A binder for the carbon storage regulator of Pirellula sp. SH-Sr6A has to satisfy a site made mostly of β-strands, where backbone hydrogen-bonding groups and aliphatic side chains lie among acidic and basic residues. The chemical problem is to cover the nonpolar surface without leaving a polar group short of a partner. Every structure and binding change described here is predicted by computation, and none is measured.

Target sequence: MQDFQSPQHGGGVMLSLRRRVGQSIILVADEIRINLRLICRNGDEVLLQVSAVDDSAAGDGEIAAVVKRVRKESFLLKIGKIDVTIWVVNFNDQGVLLSFDAPPEVVIYRREITRSVAAGGSNGSSS

Starting binder: QNAVIVIYRNPDGGFVYEFSGEDPFQEVRREAIEILRAIRRARRRGRSKRERRELRELIEELKREYPSEYDWFFDYLLRELEEEEEQ

Co-folded model of the target and the binder:
Amino acid sequence: MQDFQSPQHGGGVMLSLRRRVGQSIILVADEIRINLRLICRNGDEVLLQVSAVDDSAAGDGEIAAVVKRVRKESFLLKIGKIDVTIWVVNFNDQGVLLSFDAPPEVVIYRREITRSVAAGGSNGSSS
Amino acid sequence: QNAVIVIYRNPDGGFVYEFSGEDPFQEVRREAIEILRAIRRARRRGRSKRERRELRELIEELKREYPSEYDWFFDYLLRELEEEEEQ
């Protein structure tokens, strides 16, 4: 019996993704597409840019916030009534490790991955 | 956690953005967002050399006004302005 579960299964999803400066993670919830971009790094500090757009629209949307975090800090992103906690876990020569605690309805993926690959992961309901 | 970003739909269209909590970067955050928006607007219009020069001068002036601990952010803005990373 596998002891692994889907990362989007209820009670929150702990997903970890490493990003270099300039790279983004997309979060989709409540038909809103969030672009979380790592824009700067200075020692133990990072700047994260948050932009939002309707999921049906083209582009990355309007910049909503820029937030500074240090290693082991987090922030809460509320998308409508949906809460996502984002942790800045650690740094290495491959980038910054970000961890996401989110309900299973939140789709989270690397921006460069195609929509069709990512869309199959957390929604599964397109047909 | 001591920082919260809230994003929700405006009934009339668009999004409402709210930030709350304590963040040592707070004093430059509003200016940062406005400058980033200005850079993106200029890119969409095929910005002129004059517009780029004016934005560069603004960023450099702000860099002089803020403590040097913010230099890395203003240097990032200058690089974004010069490199045209987005179409």

In the starting model, the binder's first strand pairs with the target's backbone at Leu76, Lys78 and Gly80. Its first helix lies along target residues 61 to 68, and its third helix meets the stretch from target Ile39 to Leu47. Each variant mutates the current lead, initially this design, and is compared with it.

The first variant is Ile7→Tyr. The isoleucine sits in the pairing strand against target Ala52 and Leu77, with backbone hydrogen bonds to Lys78 and Gly80. Predicted binding is greatly reduced, and the mutation is dropped. The complex cannot be modelled reliably, so no new contacts can be read, but a bulky phenol probably does not fit this aliphatic recess.

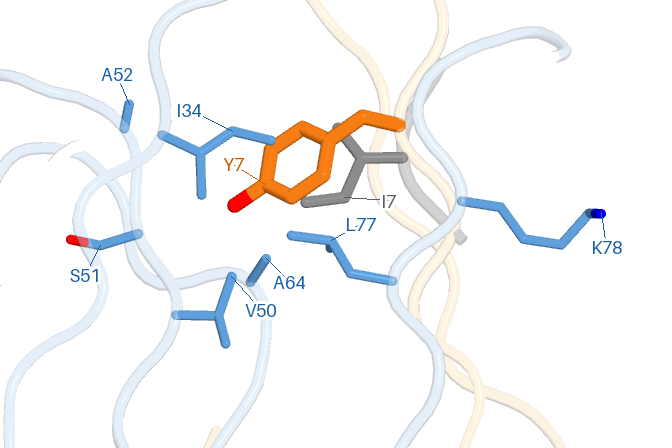
Ile7→Tyr among target residues including Ala52, Leu77 and Lys78, with the old side chain gray, the new one orange and the target's residues blue. Throughout, dashed lines are the polar contacts of just the one model drawn; the discussion ignores those that don't recur across predictions.

Arg37→Lys comes together with Glu80→Pro. Binder Arg37, in the first helix, forms a salt bridge with target Glu62 and a hydrogen bond to the Ile63 backbone; Glu80, in the third helix, pairs with the target's own Arg37. Predicted binding is essentially unchanged, and the lead stays. Lysine only grazes its target neighbors and proline has no lasting contact, while binder Tyr17 gains target Ala52. The lost salt bridges may be worth little because water competes for them.

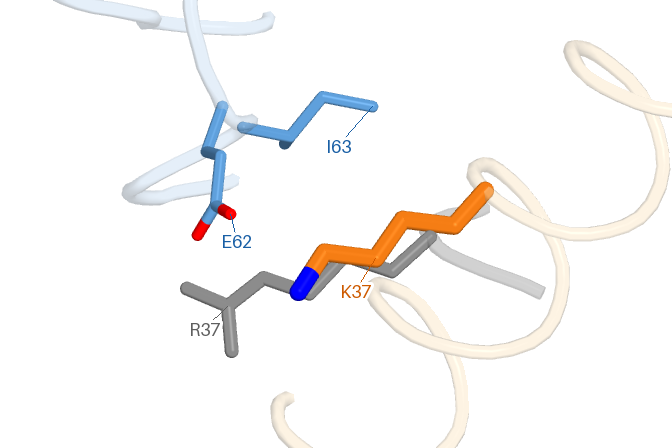
Arg37→Lys beside target Glu62 and Ile63.

Glu86→Gln neutralizes a residue near the binder's C-terminus that only brushes target Arg37. The modelled interaction stays about as strong, so the mutation is not kept. Glutamine makes no persistent contact, consistent with a position on the fringe of the interface.

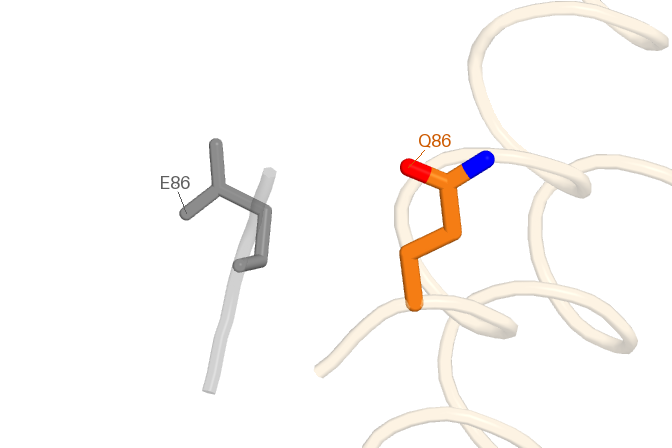
Glu86→Gln, with the old binder superimposed on the new pose and no target residue near enough to draw.

Arg29→Ile replaces a first-helix residue that hydrogen-bonds to the backbone of target Val66. This variant is predicted to bind much more tightly and becomes the current lead. Isoleucine rests against Val66, while binder Gln26 takes over the backbone hydrogen bond and touches target Val67. Binder Ile5 also reaches target Val50, although the Pro24 contact and Glu80 salt bridge disappear. The likely gain is that a nonpolar side chain now covers the valine while a neighbor still satisfies its backbone.

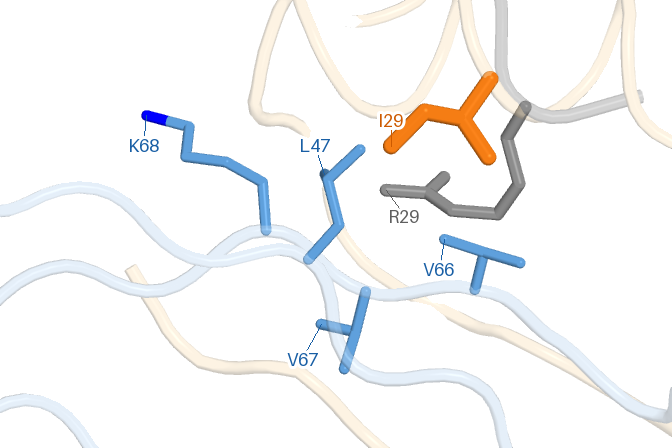
Arg29→Ile with target Leu47, Val66, Val67 and Lys68.

Ala3→Thr is combined with Ile33→Val. Ala3 pairs through its backbone with target Leu76, and Ile33, in the first helix, lies against target Ile63 and Ala65. Predicted binding is reduced, and neither mutation is kept. Threonine adds a hydrogen bond to target Arg69 and contact with Phe75, but the shorter valine hardly reaches the target, and binder Gln26 loses target Val67. Thinner packing could be responsible, though this variant cannot separate the two mutations.

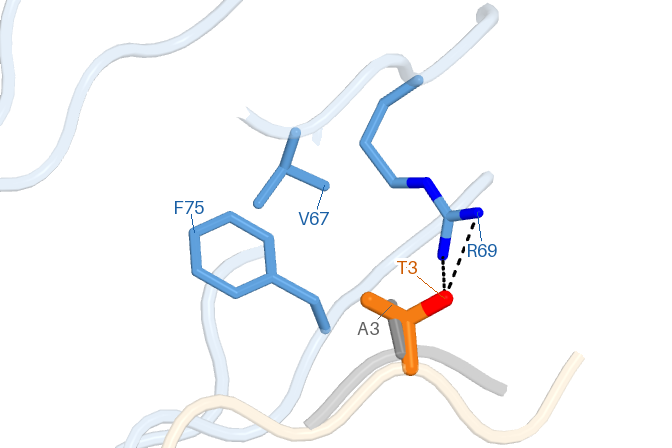
Ala3→Thr near target Val67, Arg69 and Phe75.

Ile5→Val and Ala32→Gly each remove a methyl group. Ile5, in the pairing strand, touches target Val50, Ala65, Phe75 and Leu77, whereas Ala32, in the first helix, has no stable target contact. The modelled interaction gets stronger, and both mutations enter the lead. Valine keeps the strand pairing and its predecessor's partners except Val50, and glycine stays out of contact. Binder Gln26 and Ile33 also lose some packing, so the contacts do not explain the gain.

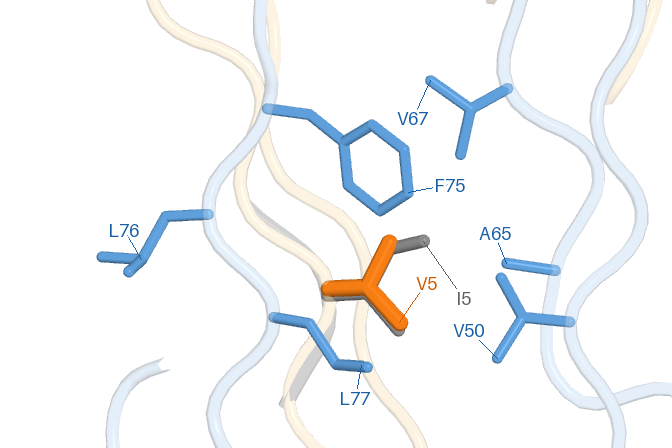
Ile5→Val among target Val50, Ala65, Phe75 and Leu77.

Ile7→Val and Arg9→Gln both alter the first strand. In this lead, Ile7 touches target Ala52, Ala64 and Leu77; Arg9 lies against target Ile32, hydrogen-bonds to the backbone of Asp30 and Glu31, and forms a salt bridge with Asp54. The pair is computed to be unfavorable and is set aside. Valine keeps the backbone pairing but trades its side-chain partners for target Ile34, and glutamine merely skims Ile32. An underfilled recess, the lost polar network, or both could account for this.

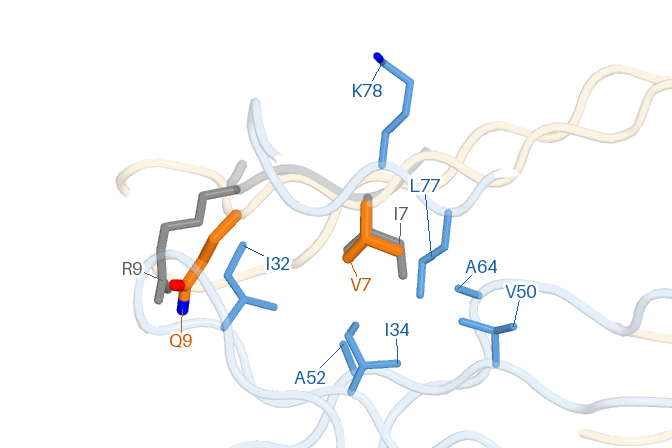
Ile7→Val and Arg9→Gln with target Ile32, Ile34, Ala52, Ala64 and Leu77.

Another variant carries Tyr17→Trp, Phe25→Trp, Gln26→Thr and Arg79→Phe. Tyr17, in the second strand, touches target Ala64. In the first helix, Phe25 lies against target Lys68 and Gln26 hydrogen-bonds to the backbone of Val66 and Lys68, while Arg79 in the third helix just reaches target Cys40. Predicted binding falls sharply, leaving the lead in place. The tryptophans find no new partners, Thr26 and Phe79 make no lasting contact, and binder Asp23 loses its salt bridge to target Lys68. Threonine is plausibly too short to replace glutamine, but no single mutation can be blamed.

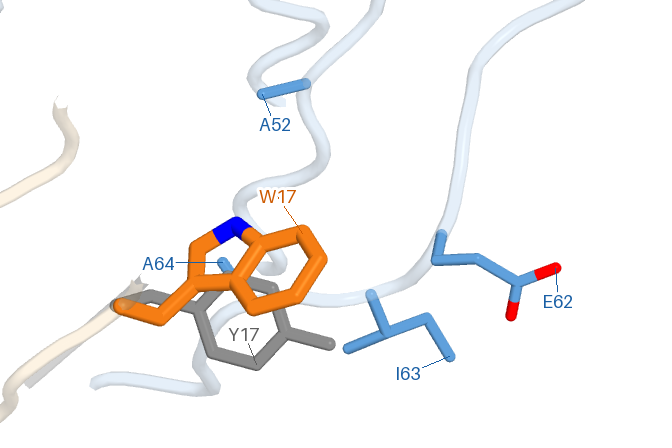
Tyr17→Trp beside target Ala52, Glu62, Ile63 and Ala64.

Arg9→Asp and Asp23→Asn change two charges, those of the arginine paired with target Asp54 and the loop aspartate paired with target Lys68. The variant is predicted to bind far more weakly and is discarded. Both salt bridges vanish: Asp9 retains only target Ile32, and Asn23 lightly touches target Arg69. Placing a carboxylate near target Asp30, Glu31 and Asp54 probably adds repulsion to the lost attraction, although the share of each mutation is unknown.

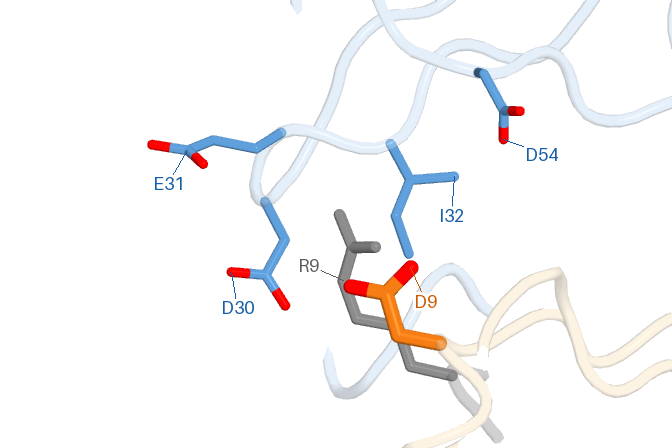
Arg9→Asp with target Asp30, Glu31, Ile32 and Asp54.

Tyr76→Arg replaces a third-helix ring that covers target Ile39 and Cys40. The modelled interaction gets much weaker, so tyrosine stays. Arginine keeps both neighbors and adds a hydrogen bond to the Ile39 backbone, but it brings positive charge close to target Arg37, and binder Trp72 loses target Lys68. Repulsion and poorer nonpolar cover likely outweigh the new bond.

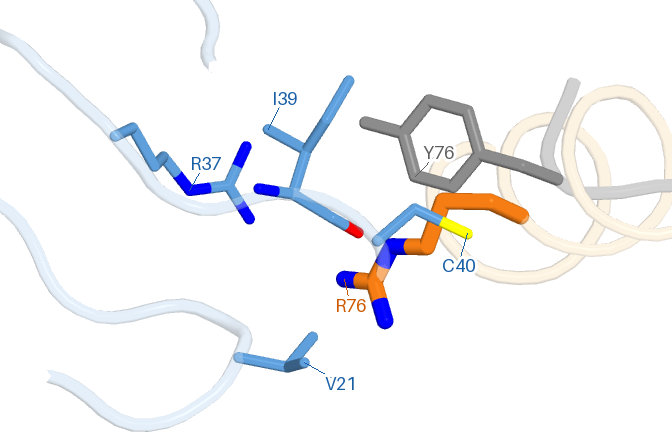
Tyr76→Arg near target Val21, Arg37, Ile39 and Cys40.

Val4→Leu, Val5→Ser, Phe15→Gly and Ile33→Val are made together. Val4 touches target Leu76 and Lys78, and Val5 touches Ala65, Phe75 and Leu77. Phe15, in the second strand, covers target Ile32 and Ala52 to Asp54, while Ile33 meets Ala65 and Val66. The combination is computed to be strongly unfavorable and is not carried forward. The binder shifts and its strand pairs differently, with Leu4 now among target Ile34, Val50, Ala64 and Leu77. Ser5 keeps only a backbone link, Gly15 loses contact, and Val33 retains just target Val66. Removing so much hydrophobic surface probably unseats the original arrangement.

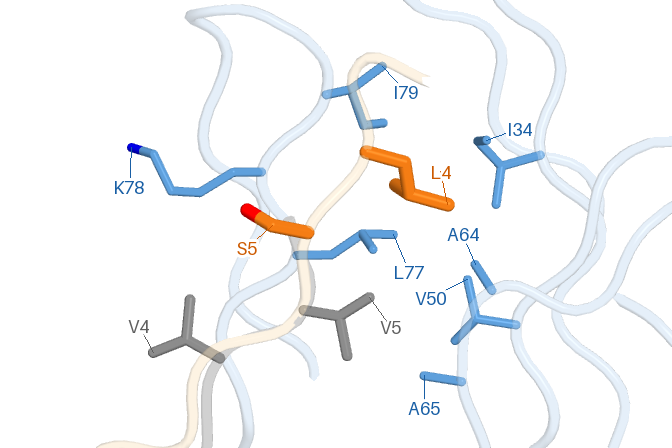
Val5→Ser and Val4→Leu with target Ile34, Val50, Ala64, Ala65, Leu77 and Lys78.

Trp72→His shrinks a third-helix side chain that spans target Cys40 to Asn42, Glu45 to Leu47, and Lys68. Predicted binding is reduced, and the lead keeps its tryptophan. Histidine reaches only Cys40 and Asn42, and binder Gln26 loses its hydrogen bonds to the target backbone. The smaller, more polar ring seems unable to cover this broad patch.

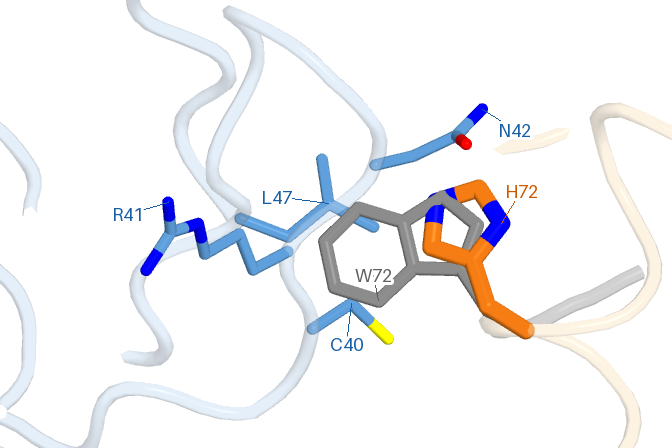
Trp72→His with target Cys40, Arg41, Asn42 and Leu47, the old binder superimposed on the new pose.

Ile7→Phe is paired with Phe73→Met. Ile7 occupies the recess between target Ala52, Ala64 and Leu77, and Phe73, in the third helix, rests on target Leu47. The modelled interaction weakens greatly, and both mutations are dropped. No dependable binding geometry emerges. The resemblance to Ile7→Tyr suggests that ring bulk at position 7 is the trouble, even without a hydroxyl, though methionine may contribute.

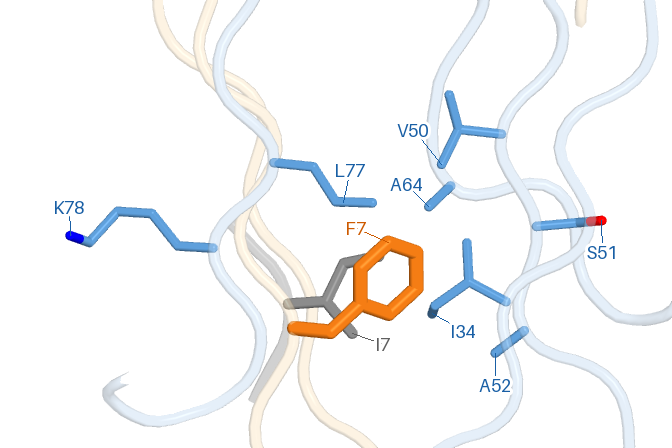
Ile7→Phe among target Ile34, Val50, Ala52, Ala64 and Leu77.

Arg37→Glu and Phe73→Arg alter both target-facing helices. Binder Arg37 now lies along target Ile63 and hydrogen-bonds to its backbone, and Phe73 again touches target Leu47. This variant is predicted to bind much more weakly, so the lead stands. Glutamate loses contact, Arg73 keeps Leu47 but approaches the like charge of target Lys68, and binder Gln26 loses its hydrogen bonds to the target. Since lysine was tolerated at 37 with little contact, charge mismatch at either position seems a likelier cause than the lost Ile63 contact alone.

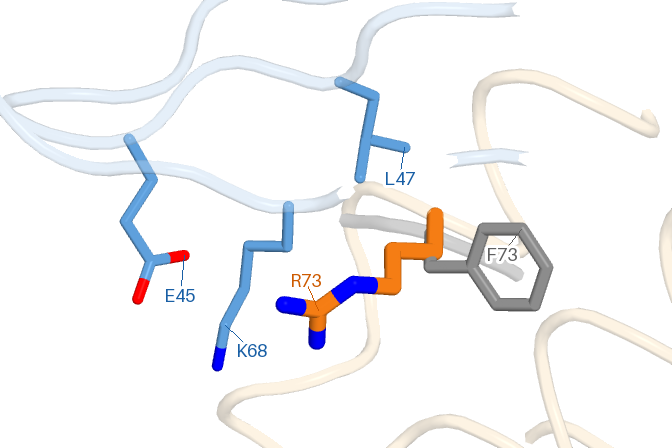
Phe73→Arg beside target Glu45, Leu47 and Lys68.

Asn2→Trp, Val6→Thr, Tyr8→Arg and Glu57→Arg form the next variant. In the first strand, Val6 lies against target Lys78 and Tyr8 grazes Gly80; Asn2 near the N-terminus and Glu57 in the second helix have no stable target contacts. Predicted binding is improved, and all four pass into the lead. Threonine keeps the Lys78 contact, tryptophan lightly touches target Arg69, neither arginine engages the target, and binder Ile33 regains target Ile63. These small differences offer no clear explanation, and no mutation can be credited alone.

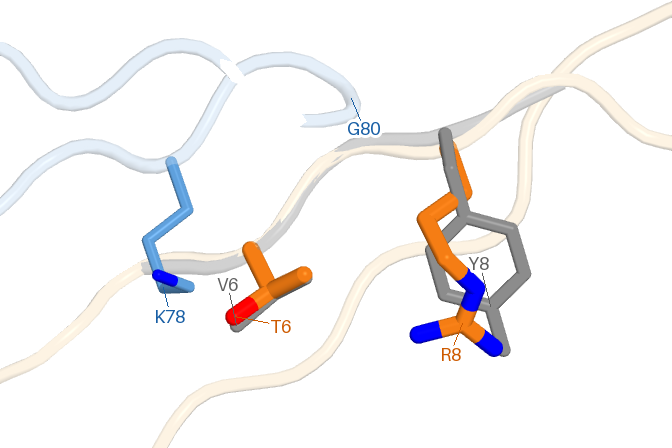
Val6→Thr and Tyr8→Arg near target Lys78 and Gly80.

Ala3→Thr is next combined with Trp72→Tyr, changing the alanine paired with target Leu76 and the ring spread between target Cys40 and Lys68. The modelled interaction gets weaker, and the lead is retained. Threonine again reaches target Arg69 and Phe75. Tyrosine hydrogen-bonds to target Glu45 but gives up Val46 and Lys68. Reduced coverage would echo the histidine result, but threonine could equally be responsible.

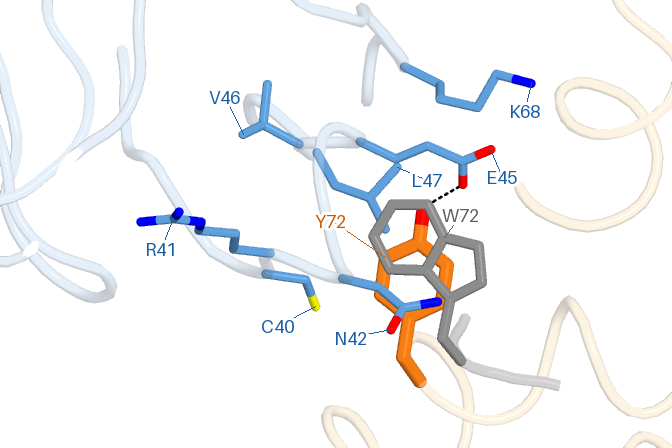
Trp72→Tyr with target Cys40, Arg41, Asn42, Glu45, Val46, Leu47 and Lys68.

Ala3→Thr is also made alone, at a residue whose only target contact is its backbone pairing with Leu76. It is computed to be unfavorable and is not kept. Despite the new contacts with target Arg69 and Phe75, binder Gln1 loses its hydrogen bond to Arg69, Ile7 loses target Leu77, and Phe19 loses target Val67. The branched side chain probably nudges the sheet out of its best fit. Threonine may therefore explain both earlier setbacks that included it, leaving the costs of Ile33→Val and Trp72→Tyr uncertain.

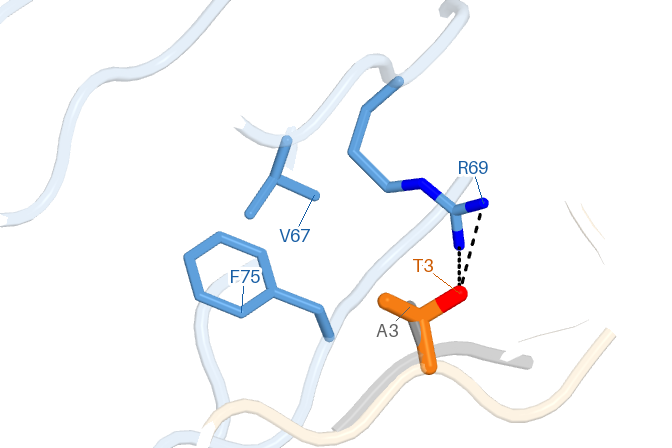
Ala3→Thr on its own, near target Val67, Arg69 and Phe75.

The best design overall is the current lead, carrying Asn2→Trp, Ile5→Val, Val6→Thr, Tyr8→Arg, Arg29→Ile, Ala32→Gly and Glu57→Arg. It is predicted to bind much more tightly than the starting design, and its interface is modelled with confidence.

Final binder: QWAVVTIRRNPDGGFVYEFSGEDPFQEVIREGIEILRAIRRARRRGRSKRERRELRRLIEELKREYPSEYDWFFDYLLRELEEEEEQ

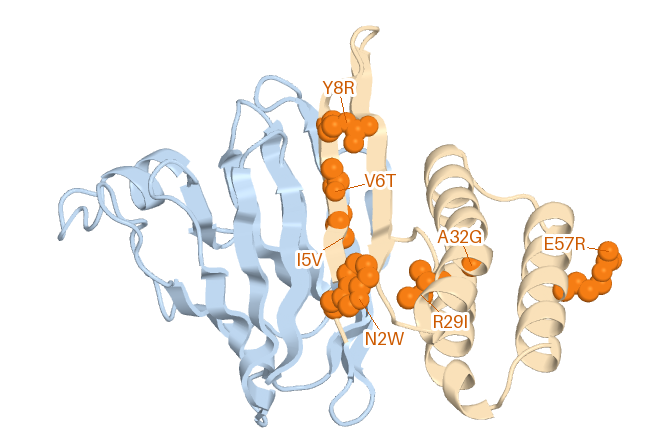
The whole final complex, with the target pale blue, the binder pale orange and the side chains that differ from the start as orange spheres.

The predictions favor a binder strand paired with target Leu76, Lys78 and Gly80, carrying closely fitted side chains: alanine rather than threonine at 3, a small aliphatic residue at 5, and isoleucine rather than a ring at 7. In the first helix they favor a hydrophobic residue at 29 against target Val66, the clearest single gain, with Gln26 satisfying the nearby backbone. In the third helix they favor broad aromatic cover, from Trp72 across the Cys40 to Leu47 patch and Tyr76 over target Ile39. Evidence from combined mutations also supports keeping binder Phe15 and Phe73, Arg9 facing target Asp54, and Asp23 facing target Lys68.

The models argue against stripping hydrophobic surface from the sheet, placing an acid at binder position 9 or 37, and putting positive charge at 73 or 76, near target Lys68 and Arg37. An added hydrogen bond is not expected to help if it disturbs the packing around it.